# An antibody Fv against a DUF721 domain-containing protein

The binder covers a mostly helical surface of its target, a DUF721 domain-containing protein from a Pseudomonadota bacterium. All structures and substitution effects here are computed, not measured.

Target: MALTSIGSILKKIASERNWEERLRVYSVWDCWDEVVGSVIARQAQPKSFKQGCLWVGVSDPMWMHHLQMSKEIIRDNLNTKLGSLLIKDIRFTLSAPGPHKDVASQENSTGPDRK

Starting binder: VH: QVQLVQSGAEVKKPGASVKVSCKASGYTFTSDSMSWVRQAPGQGLEWMGVILFNDLIQYAQKLQGRVTMTTDTSTSTAYMELRSLRSDDTAVYYCARLSETGFDVWGQGTTVTVSS VL: DIQMTQSPSSLSASVGDRVTITCRASEDIEDFLSWYQQKPGKAPKLLIYAASSLQTGVPSRFSGSGSGTDFTLTISSLQPEDFATYYCQQYYRYTTFGQGTKLEIK

Backbone model:
């Protein structure tokens, strides 16, 4: 910090780019409950986002059919909230719901196999 | 004893609109979803759209712009309105409840005939 | 746009026969497939969901199998009341029905 170097400048540029992407991922978690409503939100929560695919954990198999029939409108509503076509697909898995918050920083390299 | 009871048959001219009702009983209407499926004479099933319990609505792409699906929770009734009718909209129109197993309860069907 | 193709379009069989109807998806739909039975003048009836799960109240002679793109509905011992048209339905992305398979009892 006392000395500015080319390495420090490049690290700052990379950090700012990564931060924008992480903000977009956080926006998915932030708007999920509003987009899907409280009933779905209690049963299903985002777990990870990788390569345009949002993985959603579902706590009760009774909701799988409803969620599958909803996924296109959920995707479209999320993308509208995000202001970009970030989400290309949504996939549902039977698992404990992910944390309601702050797992966004983990998604870049940990895909649908995360538990 | 879940039941879906639909409104009666309709005969319409091309260019008109039709609104079919579907009254639900025997379950909590606001905690489940309703889909509409039609079947032209001698043809297969064609999905028209779904209104989900949180008021998310997805229409079949072919019908986007001509169809409106609504609910009235005070009467436990779903509605499907199809506008700008054409002769190829002649079909039996079904409402179907979407449950965890799929379209598990269906209405009796409403015949809509569109003829000049 | 996921297309569902059923085979055969129709078939005739005798009471007691084992009947197999197939459904092919144009892309991988995992196990998000249902089967419906429809008798003339009646609404469809759900038989199978999630490719192989039997709906409550459906006789055990009905079974479903498959995943990915190829799915099968089997009636192990055909009964007179099984005369109907059978539809598969994918619910992986939007939903679409197959064109139907008409089963006629000899």

Binder residues carry HC (heavy chain) or LC (light chain), and unmarked residues are the target's. Numbering is sequential along each chain rather than by an antibody scheme. Each variant is built on the running best, initially the starting binder.

## The HC loops and their surroundings

Problem: HC Asn54 hydrogen-bonds to the Val36 backbone, and LC Ser34 grazes His65. Is the HC N54V, LC S34N variant predicted to bind more strongly than the running best?

Solution: No, it is predicted to be weaker, with no reliable placement on the target. Valine's side chain cannot hydrogen-bond, which may contribute.

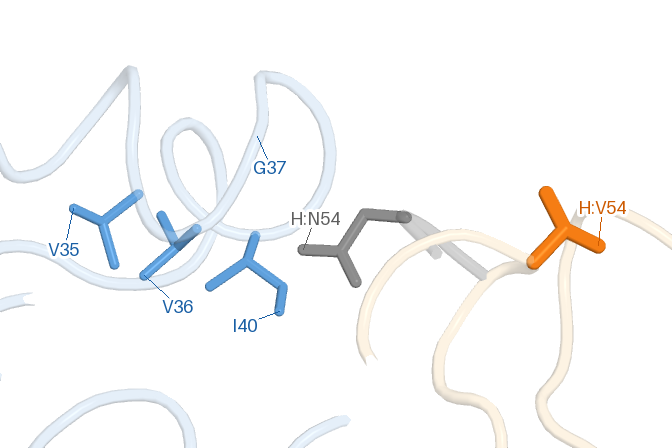
HC N54V near the target's Val36 and Gly37, with the old side chain gray, the new one orange and target residues blue. Dashes in these pictures mark polar contacts in a single prediction; a bond that most other predictions lack is treated as absent in the text.

Problem: HC Asp32 only brushes His66, while HC Leu52 rests on Ser70. Should HC D32Y with HC L52A bind worse than the running best?

Solution: No, it is predicted to bind far better and becomes the running best. The binder shifts, bringing HC Tyr32 against Met62 and HC Ala52 against Ile40 and Trp63. HC Ser33 and HC Val50 gain contact with His66, while HC Phe53 leaves Ile40, Trp63 and His66. The ring probably suits methionine's nonpolar surface, and alanine may allow a closer approach, but neither can be credited alone.

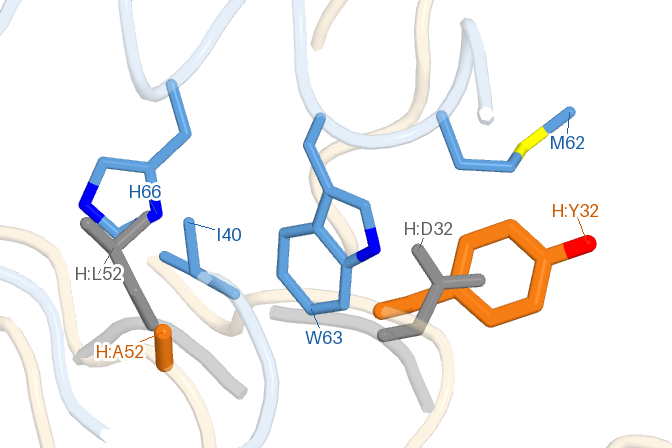
HC L52A and HC D32Y with the target's Ile40, Met62, Trp63 and His66.

Problem: HC Glu100 lies against Pro61, and the HC Gly102 backbone hydrogen-bonds to His65. How would HC E100T with HC G102Y change engagement with the target?

Solution: Predicted engagement weakens greatly, and no dependable pose emerges. Replacing glycine with a bulky ring may disturb the loop shape that presents its backbone to His65.

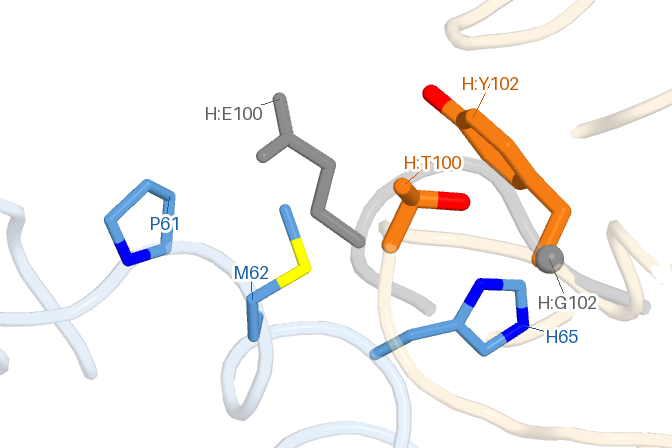
HC E100T and HC G102Y near the target's Pro61, Met62 and His65.

Problem: HC Ser31 skims Met62 and Trp63, and HC Ser33 packs against and hydrogen-bonds to His66. Is the HC S31T, HC S33G variant expected to be the stronger binder?

Solution: No, it is predicted to be far weaker, and its position is uncertain. Losing the small hydroxyl side chain that meets His66 is a plausible cause.

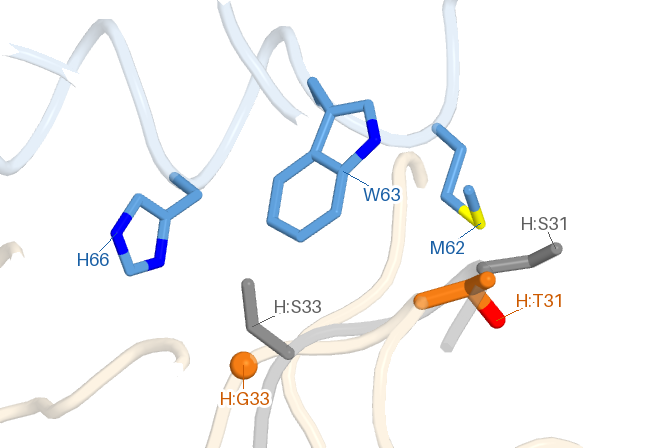
HC S33G and HC S31T beside the target's Met62, Trp63 and His66.

Problem: HC Ala52 contacts Ile40 and Trp63, and HC Leu56 sits among Val36, Ile40, His66 and Ile74. Should HC A52D with HC L56D bind worse?

Solution: Yes, far worse by prediction, with no trustworthy pose. Two carboxylates would probably pay heavily for shedding water against this largely nonpolar patch.

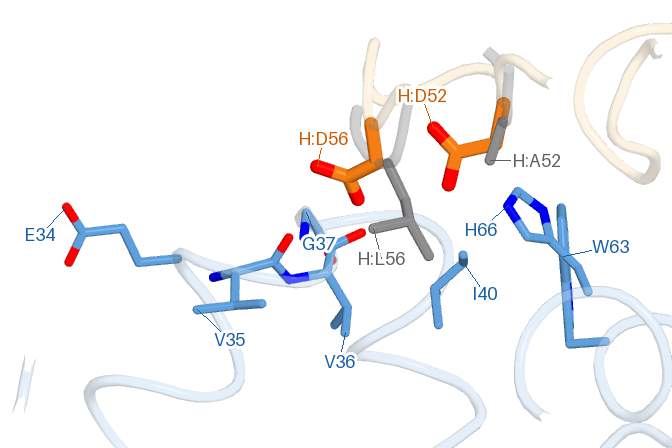
HC L56D and HC A52D near the target's Val36, Ile40, Trp63 and His66.

## Both chains along the Pro61 to Ile74 stretch

Problem: HC Tyr32 rests on Met62, and LC Phe32 on Gln68. How would HC Y32E with LC F32Y change engagement?

Solution: Modelled engagement falls sharply, and the complex has no clear arrangement. Trading the ring on Met62 for a charge seems the likelier cause, as the LC substitution only adds a hydroxyl.

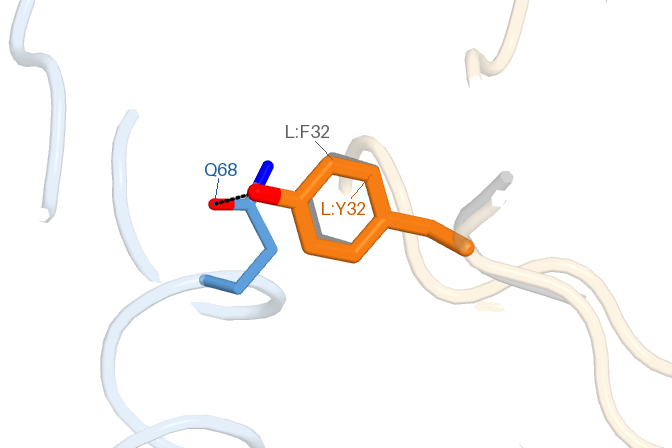
LC F32Y beside the target's Gln68.

Problem: HC Asp55 touches Gly37 and hydrogen-bonds to the backbone of Ser38 and Val39, while LC Tyr91 lies on His65. Is the HC D55T, LC Y91K variant predicted to be stronger?

Solution: No, far weaker in the prediction. HC Thr55 keeps Gly37 but loses the hydrogen bonds, and HC Leu56 leaves Val36. LC Lys91 reaches His65 and Met69. Aspartate may suit the backbone amides at the start of a helix, and lysine may be a poor substitute for a ring against histidine.

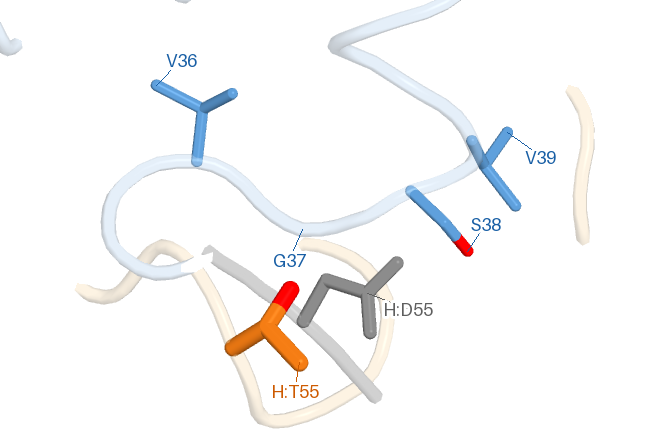
HC D55T with the target's Gly37, Ser38 and Val39.

Problem: HC Ser99 lightly touches Met62 and His65, and LC Tyr94 shares a backbone-to-backbone hydrogen bond with Met69. Should HC S99G with LC Y94E bind worse?

Solution: No, it is expected to bind better, and both substitutions are carried forward. The two positions keep their contacts, and LC Tyr92 gains packing against Lys71. That small change does not clearly explain the improvement.

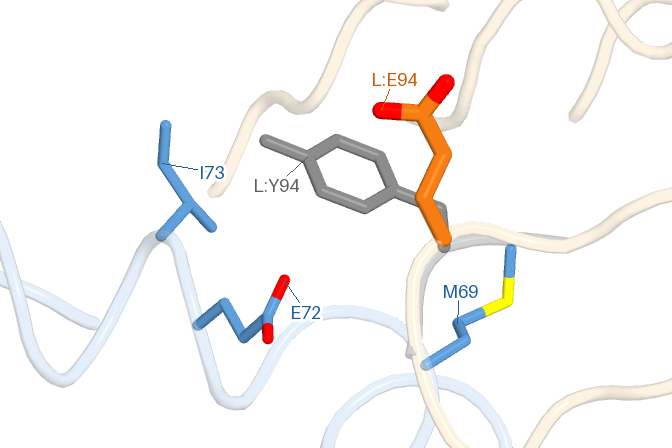
LC Y94E near the target's Met69, Glu72 and Ile73.

Problem: HC Tyr32 covers Met62. LC Tyr92 packs against and hydrogen-bonds to Lys71, and its backbone bonds to Gln68. How would HC Y32D with LC Y92G change engagement?

Solution: Predicted engagement is much weaker, with no credible pose. Both rings disappear, and again an acid at HC 32 accompanies a loss, suggesting that Met62 prefers a nonpolar partner.

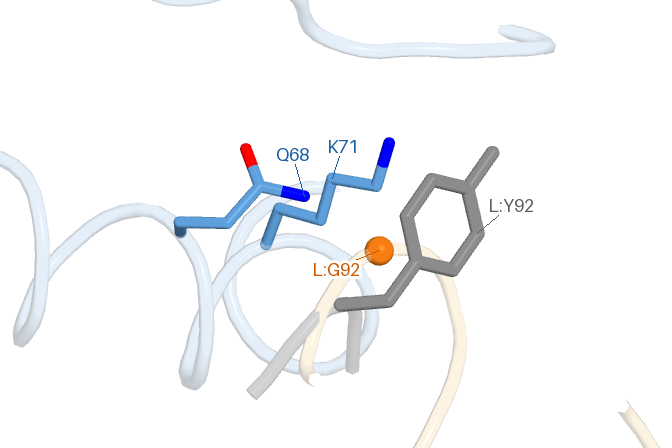
LC Y92G beside the target's Gln68 and Lys71.

Problem: HC Gln58 hydrogen-bonds to Ser70 and packs against it and Ile73, while LC Thr95 touches Met69. Is the HC Q58L, LC T95D variant predicted to be stronger?

Solution: No, weaker in the prediction. HC Leu58 contacts Met69, Ser70 and Ile73 but cannot make the hydrogen bond, and LC Asp95 puts a charge against Met69. Either could outweigh the added packing.

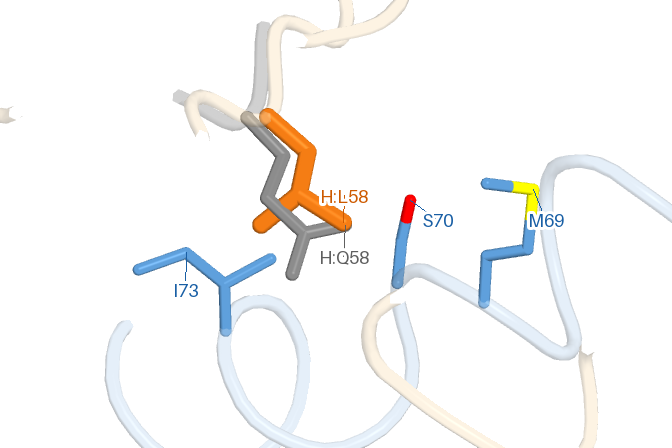
HC Q58L with the target's Met69, Ser70 and Ile73.

## Around His66 and Glu72

Problem: HC Ser33 hydrogen-bonds to His66, and HC Leu56 nestles against Val36, Ile40, His66 and Ile74. Should HC S33T with HC L56K bind worse?

Solution: Yes, it is predicted to bind far worse. HC Thr33 contacts Trp63 and His66 without the hydrogen bond. HC Lys56 bonds to the backbone of Glu34 and Val35 and touches Val36 and Gly37, abandoning Ile40, His66 and Ile74. These new bonds apparently do not repay what is lost.

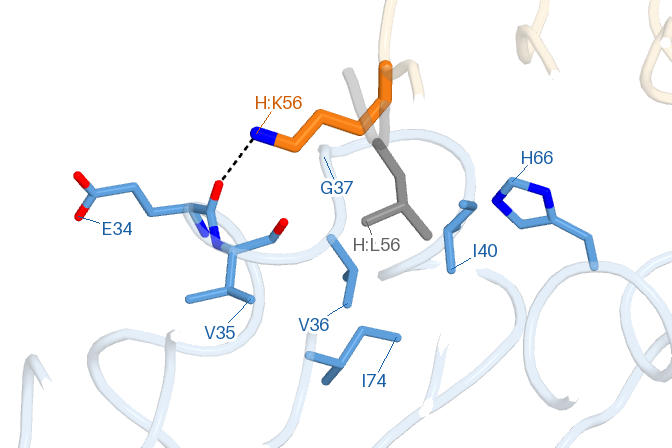
HC L56K near the target's Glu34, Val35, Val36, Ile40 and Ile74.

Problem: HC Val50 touches His66, and LC Arg93 packs against Glu72 and forms a salt bridge with it. How would HC V50T with LC R93F change engagement?

Solution: Predicted engagement is about unchanged, so the running best stays. HC Thr50 keeps His66, LC Phe93 lies on Lys71 and Glu72, and HC Gln58 gains a bond to the Met69 backbone. These gains may offset the lost salt bridge and the lost hydrogen bond between LC Tyr92 and Lys71.

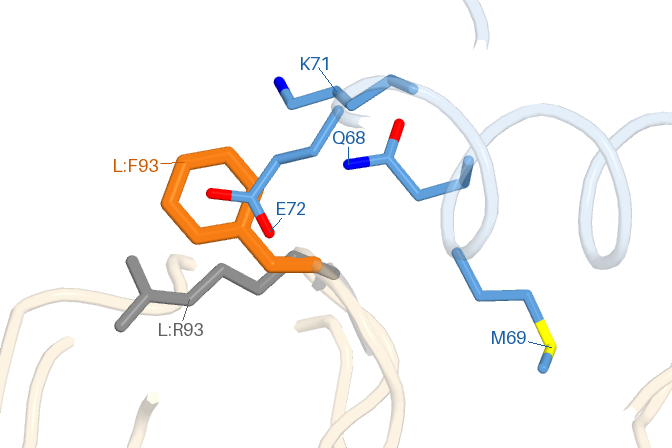
LC R93F beside the target's Lys71 and Glu72.

Problem: In the running best, HC Ala52 just grazes Ile40, Trp63 and His66, as HC Gly99 does Met62 and His65. Is the HC A52Y, HC G99P variant expected to be stronger?

Solution: No, it is expected to be far weaker, and it finds no convincing pose. Tyrosine may overfill the space at HC 52, and proline may force an unsuitable loop shape.

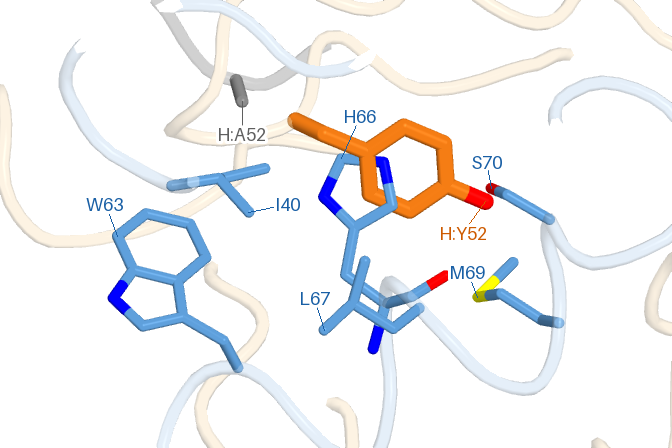
HC A52Y near the target's Ile40, Trp63 and His66.

Problem: HC Ser33 bonds to His66, which HC Leu56 also contacts along with Val36, Ile40 and Ile74. Should HC S33D with HC L56V bind worse?

Solution: Yes, far worse by prediction, with uncertain placement. Aspartate may fit poorly against His66, and valine, though nonpolar, may lack leucine's reach.

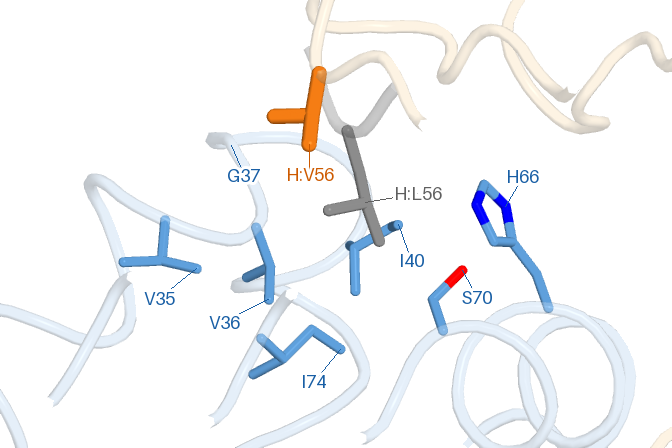
HC L56V near the target's Val36, Ile40, His66 and Ile74.

## Around Gln68 and His65

Problem: HC Ile51 has only marginal contact with His66, and LC Phe32 rests on Gln68. How would HC I51S with LC F32Y change engagement?

Solution: Predicted engagement strengthens, making this the running best. Both positions keep their contacts, while HC Val50 gains Met69 and the HC Leu56 backbone bonds to His66. The HC loop may settle differently, though neither substitution is isolated. LC F32Y is evidently tolerated, which points to HC Y32E as the cause of the earlier loss.

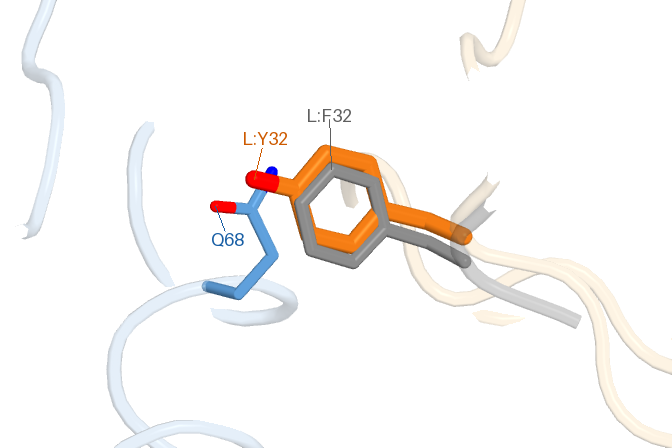
LC F32Y next to the target's Gln68.

Problem: HC Glu100 lies against Pro61 and Met62, and LC Tyr91 against His65. Is the HC E100I, LC Y91Q variant predicted to be stronger?

Solution: No, it is predicted to be weaker. HC Ile100 keeps both contacts and adds a backbone bond to His65, and LC Gln91 touches His65 and Met69. However, LC Tyr92 loses its hold on Lys71. The ring at LC 91 may help position that loop.

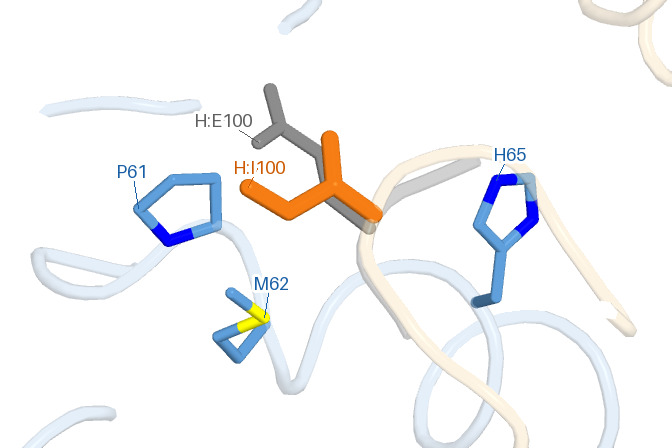
HC E100I with the target's Pro61, Met62 and His65.

## The whole interface

The best design overall carries HC D32Y, I51S, L52A and S99G with LC F32Y and Y94E. Its modelled interface is confident, and it is predicted to bind far better than the starting binder.

Final binder: VH: QVQLVQSGAEVKKPGASVKVSCKASGYTFTSYSMSWVRQAPGQGLEWMGVSAFNDLIQYAQKLQGRVTMTTDTSTSTAYMELRSLRSDDTAVYYCARLGETGFDVWGQGTTVTVSS VL: DIQMTQSPSSLSASVGDRVTITCRASEDIEDYLSWYQQKPGKAPKLLIYAASSLQTGVPSRFSGSGSGTDFTLTISSLQPEDFATYYCQQYYRETTFGQGTKLEIK

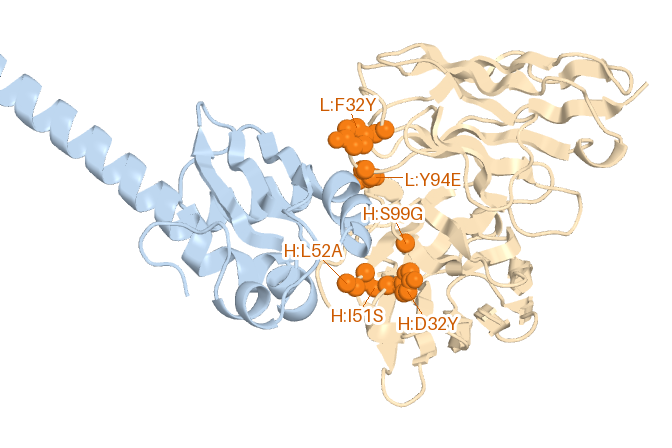
The final complex, with the target pale blue, the binder pale orange and the side chains that differ from the start as orange spheres.

Because substitutions come in pairs, preferences at single positions are inferences. On the HC, the predictions favor an aromatic ring at 32 over Met62, serine at 33 bonding to His66, a small nonpolar residue at 52 by Ile40 and Trp63, and leucine at 56 among Val36, Ile40 and Ile74. They also favor keeping HC Asp55 by Gly37, HC Gln58 bonded to Ser70, HC Glu100 against Pro61, and the HC Gly102 backbone bonded to His65.

On the LC, they favor rings at 32, 91 and 92 against Gln68, His65 and Lys71, respectively. LC Glu30 and LC Arg93 form salt bridges with Arg91 and Glu72, though the latter appears replaceable by packing.

The predictions argue against charges facing Met62, Met69 or the Ile40 patch, bulk at HC 52 or 102, proline at HC 99, and any of the tested replacements for HC Ser33 and HC Leu56.